The target is a phospholipase/carboxylesterase/thioesterase domain-containing protein from a Phycisphaerae bacterium, possibly represented here by a single domain. Its site combines helices and loops, with hydrophobic side chains, charged groups and exposed backbone available to a 66-residue minibinder.

Target sequence: MPANRLSGCYPVGLMTSNLEFISKPPIQESTATPPILVLFHGYGANMHDLIGLSDIMDPRLKIIAAQAPIDLGPHGMPGGRAWFHLHQDERGEIRYDQETAFQCIDIAAEFIDQHSGDSESAAPGVLAMGFSQGAMIAHALLLQQKAKLDGIAACSGRLVEEMFRDGMGNSECVPENMPILLTHGSLDPLIPIQNGHALRDFYASTPAQLTWVEEPIGHGIGPRSAEALSNWSRSAVDRILG

Starting binder: MDFEKFKISEEDKKILEEYGSPEQKELVEEHIEYAIEKKTGNFFLFNLDNLKFIYSGGELRVKLLQ

Predicted complex (target, then binder):
């Protein structure tokens, strides 16, 4: 599937989604406009990293792998992309660049909107999946109500504390029975397992249909998590299409 | 490592042979065997020390981490 670029969606002076992407049509037809699954890759990766998940996801899904807007080539990572910048403070702690973090959530929401169709051809449902930095985007889209999502799968993520506190402490932000999958490597040296546990505990306090997968691996998506992603996608599509 | 079980480019094979430990190769092979057996989990992506592995569509890709 060739990469596509969207352009010209908003007036001059507004942030517009011109993200490159790869799309794969559903393998199995179900509705005139299929439900969609949007994939958000991790820091330093690109739209090619997760597209192979199309082989294991529910065959009724149109799958869209978005390319993050920040080119890391000038920063010594050719071919690498980022949703928002990271930096180390004077103590060596990893910090988010808040300006690009806020911008990328709006960009991701706009991207979903552009691919969800209009009132005459709207997708019957929208799912988001993210890995690492991309998982942070999936959480933010849901918990900040930036997109109407029918489910999320978040692998090896964490929340920025302020976004977590923005109404996320109660069930009002999370729809009843929403299929939410969280996966995490218990040996993850980049995003320690405690971050995954905090997310699990948060969603366990909501009315979501939460699935938690923990594997003894580092930073990544292992085979057991991949199996859970497959099962989650099927369950989510069944719920969308009734 | 038995390269007959999956596809891998010559470039990635050289990375794996030059930088991969016996332990990494054994673990990756075990994950490929599991992924094949389950069919619905025929995908993984993970960092293991100095390497990143992505398995999908019967192909293993290997990237050296910096």
């Amino acid at each position: 599937m060739p990469a596509n670029r969207l352009s010209g969606c908003y007036p001059v002076g507004l942030m517009t989604s011109n993200l490159e992407f790869i799309s794969k049509p559903p393998i199995q037809e179900s509705t005139a406009t299929p439900p969609i699954l949007v994939l958000f890759h991790g820091y330093g990766a690109n739209m090619h990293d997760l597209i192979g998940l199309s082989d294991i996801m529910d065959p009724r899904l149109k799958i869209i792998a978005a390319q993050a807007p920040i080119d890391l080539g000038p920063h010594g990572m050719p071919g690498g992309r980022a949703w928002f910048h990271l930096h180390q403070d004077e103590r060596g702690e990893i910090r988010y660049d808040q300006e690009t973090a806020f911008q990328c959530i709006d960009i991701a929401a706009e991207f979903i909107d552009q691919h969800s169709g209009d009132s005459e051809s709207a997708a019957p449902g929208v799912l988001a999946m993210g890995f690492s930095q991309g998982a942070m985007i999936a959480h933010a889209l849901l918990l900040q109500q930036k997109a109407k999502l029918d489910g999320i799968a978040a692998c090896s993520g964490r929340l920025v504390e302020e976004m977590f506190r923005d109404g996320m402490g109660n069930s009002e932000c999370v729809p009843e029975n929403m299929p939410i999958l969280l996966t995490h490597g218990s040996l993850d040296p980049l995003i320690p397992i405690q971050n995954g546990h905090a997310l699990r505990d948060f969603y366990a306090s909501t009315p979501a249909q939460l699935t938690w997968v923990e594997e003894p691996i580092g930073h990544g998506i292992g085979p057991r998590s991949a199996e859970a992603l497959s099962n989650w996608s099927r369950s989510a599509v069944d719920r969308i299409l009734g | 490592m038995d390269f007959e079980k999956f596809k891998i480019s010559e470039e990635d094979k050289k990375i794996l042979e030059e930088y991969g430990s016996p332990e990494q190769k054994e673990l990756v092979e075990e994950h490929i065997e599991y992924a094949i057996e389950k069919k619905t989990g025929n995908f993984f992506l993970f960092n293991l020390d100095n390497l990143k592995f992505i398995y999908s569509g019967g192909e293993l890709r290997v990237k050296l981490l910096q």

All structures and outcomes here are computed predictions, not measurements.

At the start, Leu45 and Asn47 in the binder's first strand form backbone hydrogen bonds with target Ile221 and His219. The binder's second helix rests on target Pro223, and its second strand meets target Asp49 and Gly52. Each mutant is made from, and compared with, the best design so far, called the template.

## Arg61 to Pro

The Arg61 to Pro mutant is predicted to bind far less strongly. Arg61, in the binder's third strand, donates a hydrogen bond to the backbone of target His48, whereas the mutant cannot be placed reliably. Proline cannot make that bond and also lacks a backbone NH, so it may disrupt the strand.

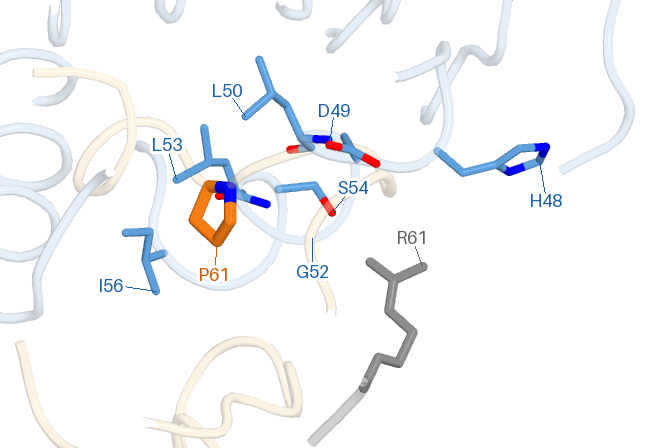
Arg61 to Pro, laid onto the earlier pose near target His48 and Asp49, with the old side chain gray, the new one orange and target residues blue. These views use one predicted model apiece and draw its polar contacts as dashes; the text follows the consensus of the predictions, so the two can differ.

## His31 to Gln

Modelled binding after His31 to Gln is about unchanged, and the template stays. Histidine, in the binder's second helix, lies against target Pro223, which glutamine only grazes. The ring's packing apparently contributes little.

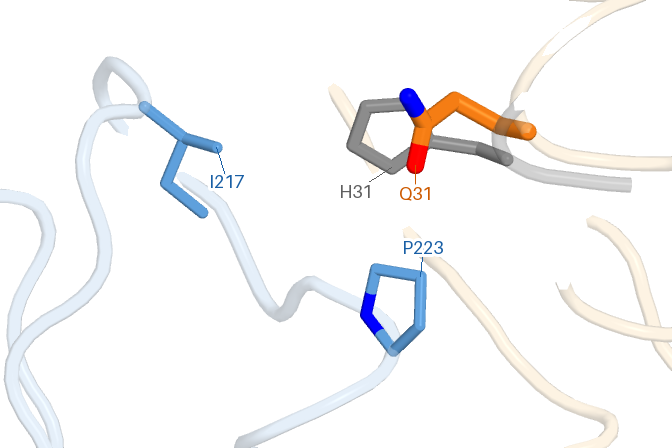
His31 to Gln beside target Ile217 and Pro223.

## Gly57 to Asn

Gly57 to Asn is predicted to leave the binder about as good as the template, and is not kept. This loop residue trades a backbone hydrogen bond to target Asp55 for packing against it, perhaps an even exchange.

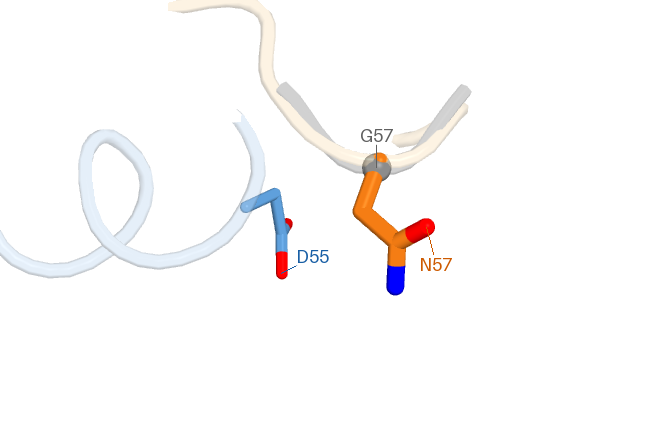
Gly57 to Asn beside target Asp55.

## Asn42 to Met and Phe43 to Met

With loop residues Asn42 and Phe43 both swapped to Met, computed binding moves downward. Phe43 nestles against target Gly52, Leu53, Ile56 and Ile221; Met43 keeps only Leu53, and position 42 loses its faint touch on Ile56. New contacts form elsewhere, but the salt bridge from binder Lys52 to target Asp49 is among the losses. A flexible chain may fill the ring's place poorly, though neither swap is isolated.

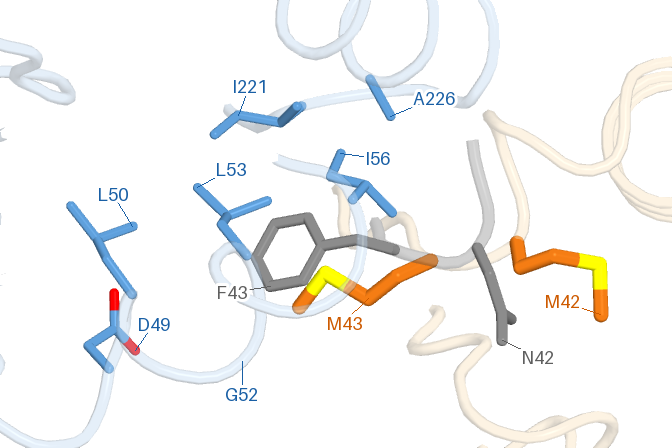
Asn42 to Met and Phe43 to Met near target Leu53, Ile56 and Ile221.

## Phe43 to Leu

The Phe43 to Leu mutant is expected to bind much less strongly. No dependable pose remains once the ring spanning target Leu53 and Ile221 is gone. Leucine is hydrophobic too, which suggests that this patch needs phenylalanine's size or flat shape.

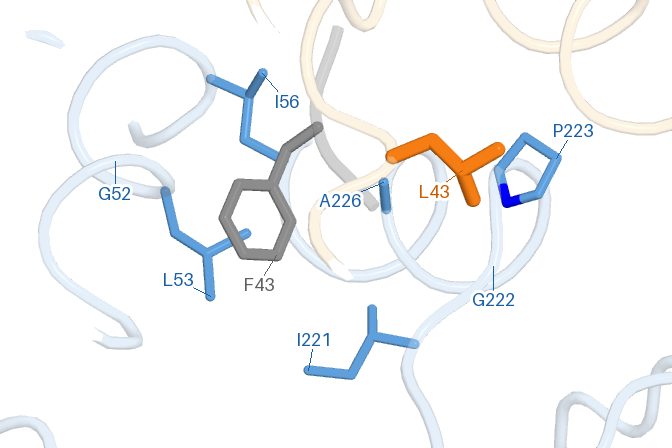
Phe43 to Leu among target Gly52, Leu53, Ile56 and Ile221.

## Gly41 to Val and Ile54 to Pro

Predicted binding after Gly41 to Val and Ile54 to Pro is sharply reduced, and the pose becomes uncertain. In the template, loop residue Gly41 skims target Ile56, Pro223, Ala226 and Glu227, while Ile54 leans on target Asp49. Valine could crowd the loop, proline could distort the second strand, or both.

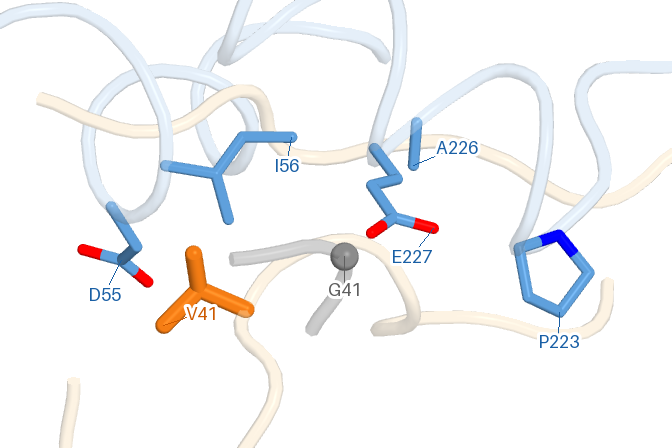
Gly41 to Val, laid onto the earlier pose near target Ile56, Pro223 and Ala226.

## Ser56 to Met

Ser56 to Met is predicted to make a far poorer binder. Serine, in the second strand, sits against target Gly52, and the mutant finds no convincing fit. Such a close approach to the target's helix probably leaves no room for methionine.

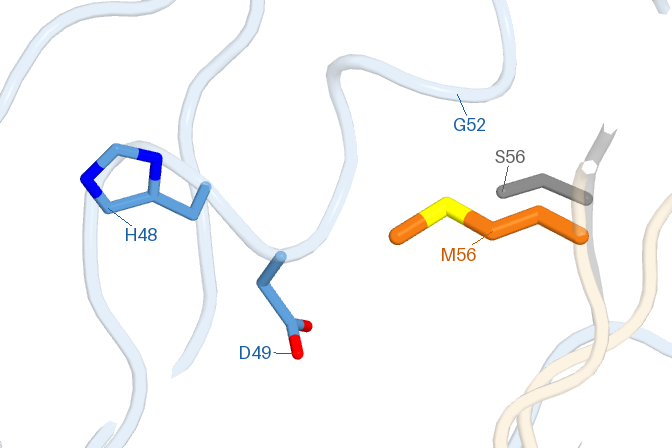
Ser56 to Met near target His48, Asp49 and Gly52.

## Phe43 to Ser

After Phe43 to Ser, modelled binding moves steeply downward, with no trustworthy pose. A small polar side chain presumably cannot cover target Leu53 and Ile221 as the ring does, consistent with the leucine result.

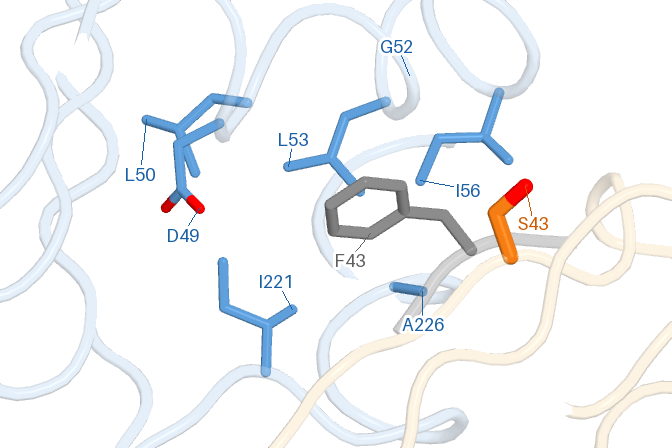
Phe43 to Ser among target Leu53, Ile56 and Ile221.

## His31 to Glu

The His31 to Glu mutant is predicted to bind more strongly and becomes the template. Glutamate keeps the packing against target Pro223 and adds a salt bridge to target Arg224. Binder Phe46 also gains contact with target Ile217 and Gly222, while binder Phe43 leaves target Ile56. Since the similarly sized but neutral glutamine made little difference, charge is the likely benefit.

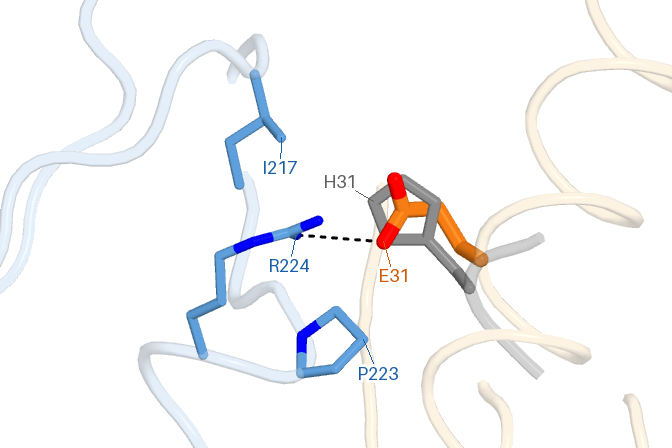
His31 to Glu beside target Ile217, Pro223 and Arg224.

## Phe43 to Leu and Leu45 to Tyr

Computed binding after Phe43 to Leu and Leu45 to Tyr is greatly reduced, and the binder's placement is unresolved. Leu45 ordinarily touches target Phe131 while pairing with the backbone of Ile221. Leucine at 43 was already damaging alone, so tyrosine evidently fails to rescue it, but its own effect is unknown.

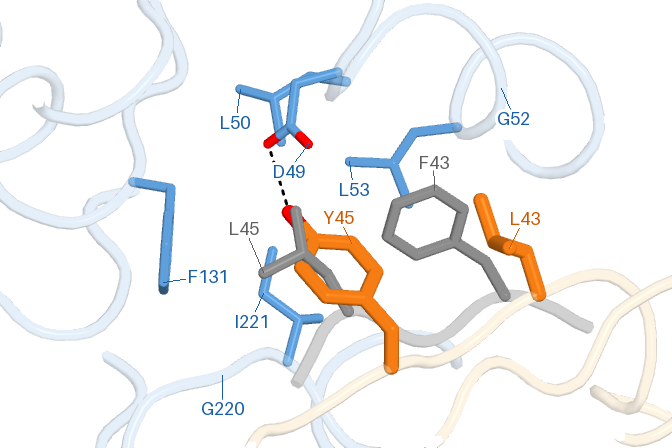
Phe43 to Leu and Leu45 to Tyr near target Leu53, Phe131 and Ile221.

## Asn42 to Lys and Asn47 to Glu

Together, Asn42 to Lys and Asn47 to Glu are predicted to make a better binder, and both enter the template. Lys42 merely brushes target Ile56, as asparagine did. Glu47 preserves the first strand's backbone hydrogen bond and packing with target His219. These contacts do not explain the gain, and neither swap can be credited alone.

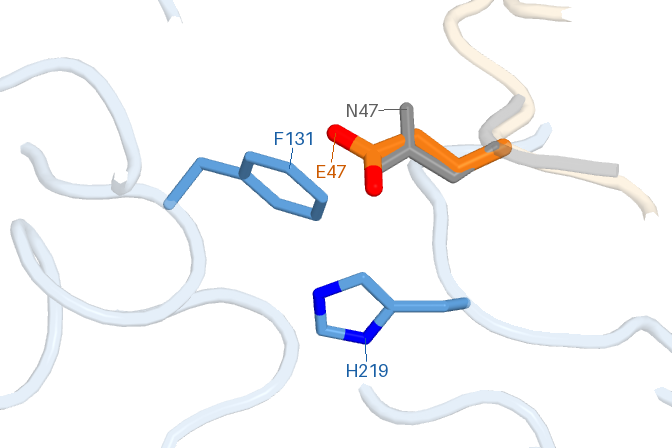
Asn47 to Glu beside target Phe131 and His219.

## Ala35 to Ile

After Ala35 to Ile, modelled binding moves sharply upward, and the swap is carried forward. Both side chains reach from the second helix to target Pro223, but the larger isoleucine probably buries more of its nonpolar ring. Binder Thr40, in the following loop, also settles against target Glu227.

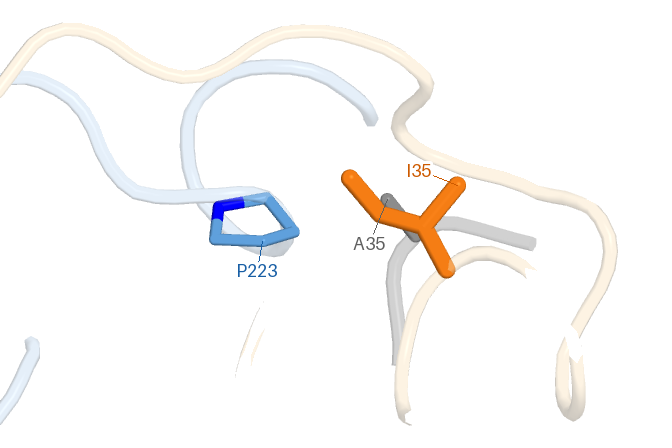
Ala35 to Ile beside target Pro223.

## Phe44 to Lys and Ser56 to Asn

The mutant carrying Phe44 to Lys and Ser56 to Asn is expected to bind far less strongly, and lacks a credible pose. Phe44, in the first strand, covers target Gly222 and Pro223, a surface that offers lysine no countercharge. Asparagine may also crowd target Gly52, as suspected for methionine. Either could be responsible.

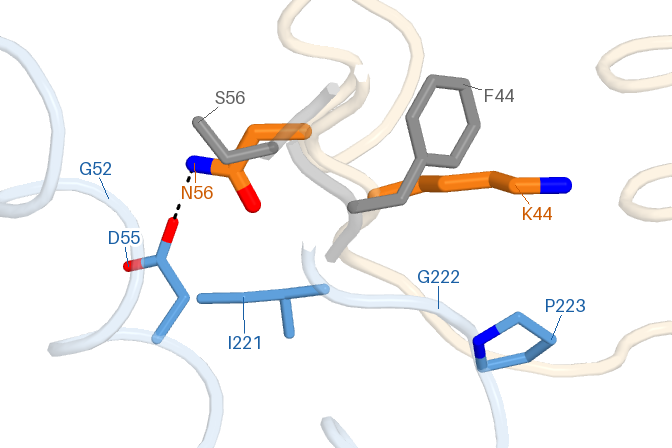
Phe44 to Lys and Ser56 to Asn near target Gly52, Gly222 and Pro223.

## Glu31 to Gln and Glu47 to Thr

Predicted binding after Glu31 to Gln and Glu47 to Thr is much reduced. Position 31 loses target Pro223 and the Arg224 salt bridge, meeting Ile217 instead. Thr47 keeps the backbone bond to target His219 but loses the packing against His219 and Phe131. Binder Ile35 also leaves target Pro223, and binder Tyr34 reaches target Glu215, Pro216 and Ile217. The salt bridge may help position the helix, although the two swaps' effects cannot be separated.

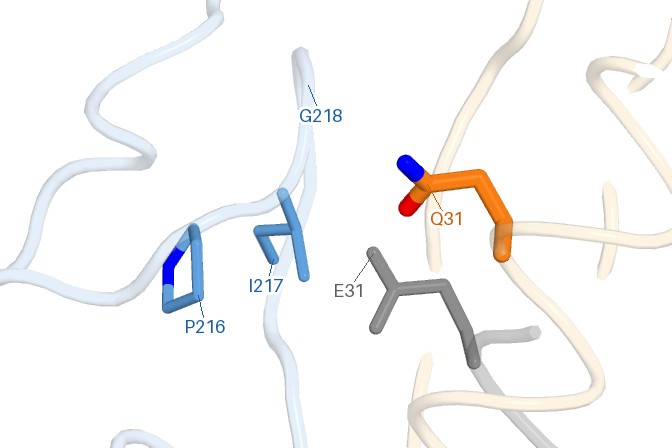
Glu31 to Gln, with the old binder laid onto the new pose, near target Pro216, Ile217 and Gly218.

## Phe43 to Leu and Gly57 to Ala

Phe43 to Leu with Gly57 to Ala is predicted to leave a much poorer binder, with no reliable placement. Loop residue Gly57 has only glancing contact with target Asp55 and earlier tolerated asparagine. Losing the ring against target Gly52, Leu53, Ile221 and Ala226 is the likelier cause.

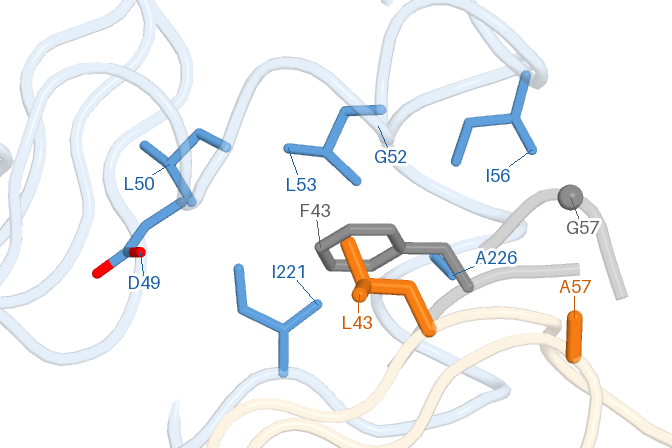
Phe43 to Leu and Gly57 to Ala, with target Gly52, Leu53, Ile221 and Ala226.

## Phe46 to Trp

After Phe46 to Trp, computed binding moves downward. Phenylalanine, in the first strand, contacts target Ile217 and Gly222, while tryptophan retains only Ile217. The larger ring may be unable to lie as closely along the target's loop.

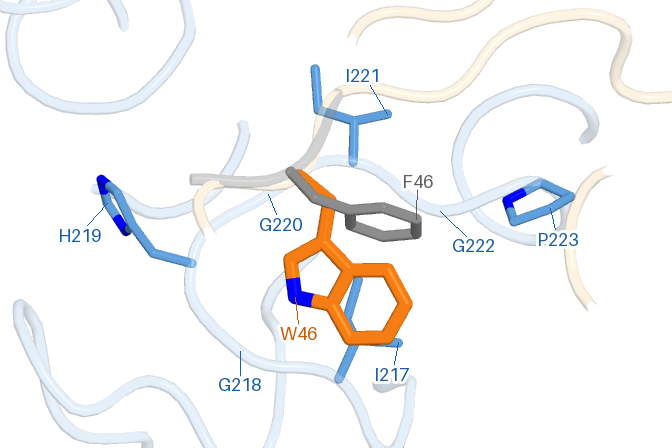
Phe46 to Trp along target residues Ile217 through Pro223.

## Phe44 to Met and Arg61 to Leu

The mutant with Phe44 to Met and Arg61 to Leu is predicted to bind far less strongly, and its pose is doubtful. Arg61 has no consistent target contact in this template, so suspicion falls on removing the ring over target Gly222 and Pro223. An effect of leucine on the binder's own third strand remains possible.

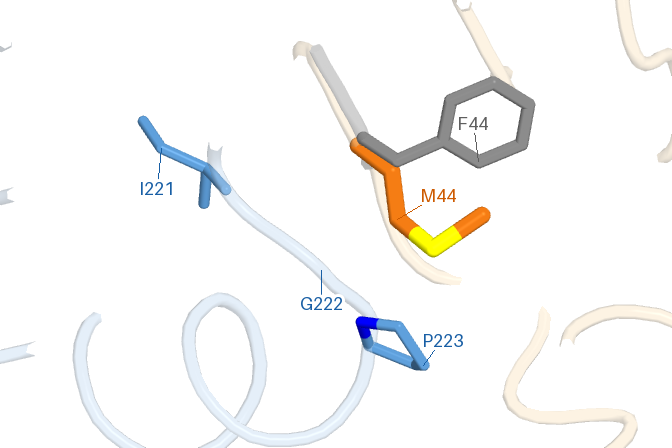
Phe44 to Met beside target Ile221, Gly222 and Pro223.

## The resulting design

The best design carries His31 to Glu, Ala35 to Ile, Asn42 to Lys and Asn47 to Glu. It is predicted to bind far better than the starting binder, through a confidently modelled interface.

Final binder: MDFEKFKISEEDKKILEEYGSPEQKELVEEEIEYIIEKKTGKFFLFELDNLKFIYSGGELRVKLLQ

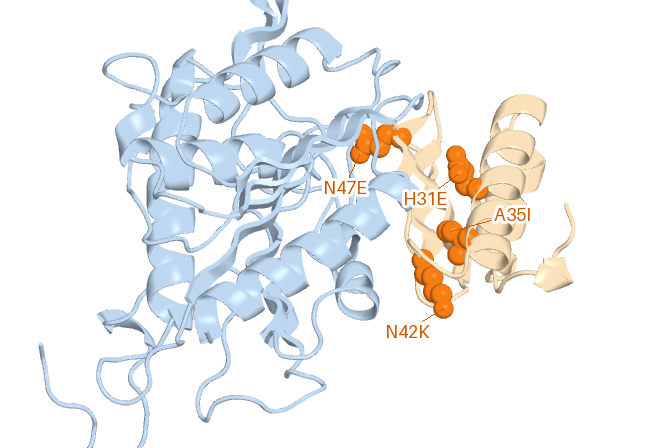
The final complex, with the target pale blue, the binder pale orange and side chains that differ from the start as orange spheres.

The predictions favor a binder whose first strand pairs, through positions 45 and 47, with the backbone of target Ile221 and His219. Around that pairing they favor phenylalanine at 43, at 46 and, less certainly, at 44. The second helix does best with a larger hydrophobe, isoleucine, at 35 over target Pro223, and an acidic side chain at 31 beside target Arg224. Binder Lys42 and Glu47 are supported only as a pair. Across the site, binder Lys52 and Ile54 meet target Asp49, and a small residue at 56 suits the approach to target Gly52.

The predictions argue against smaller or nonaromatic replacements for binder Phe43, added bulk at 46 or 56, and proline at the strand positions where it was tried.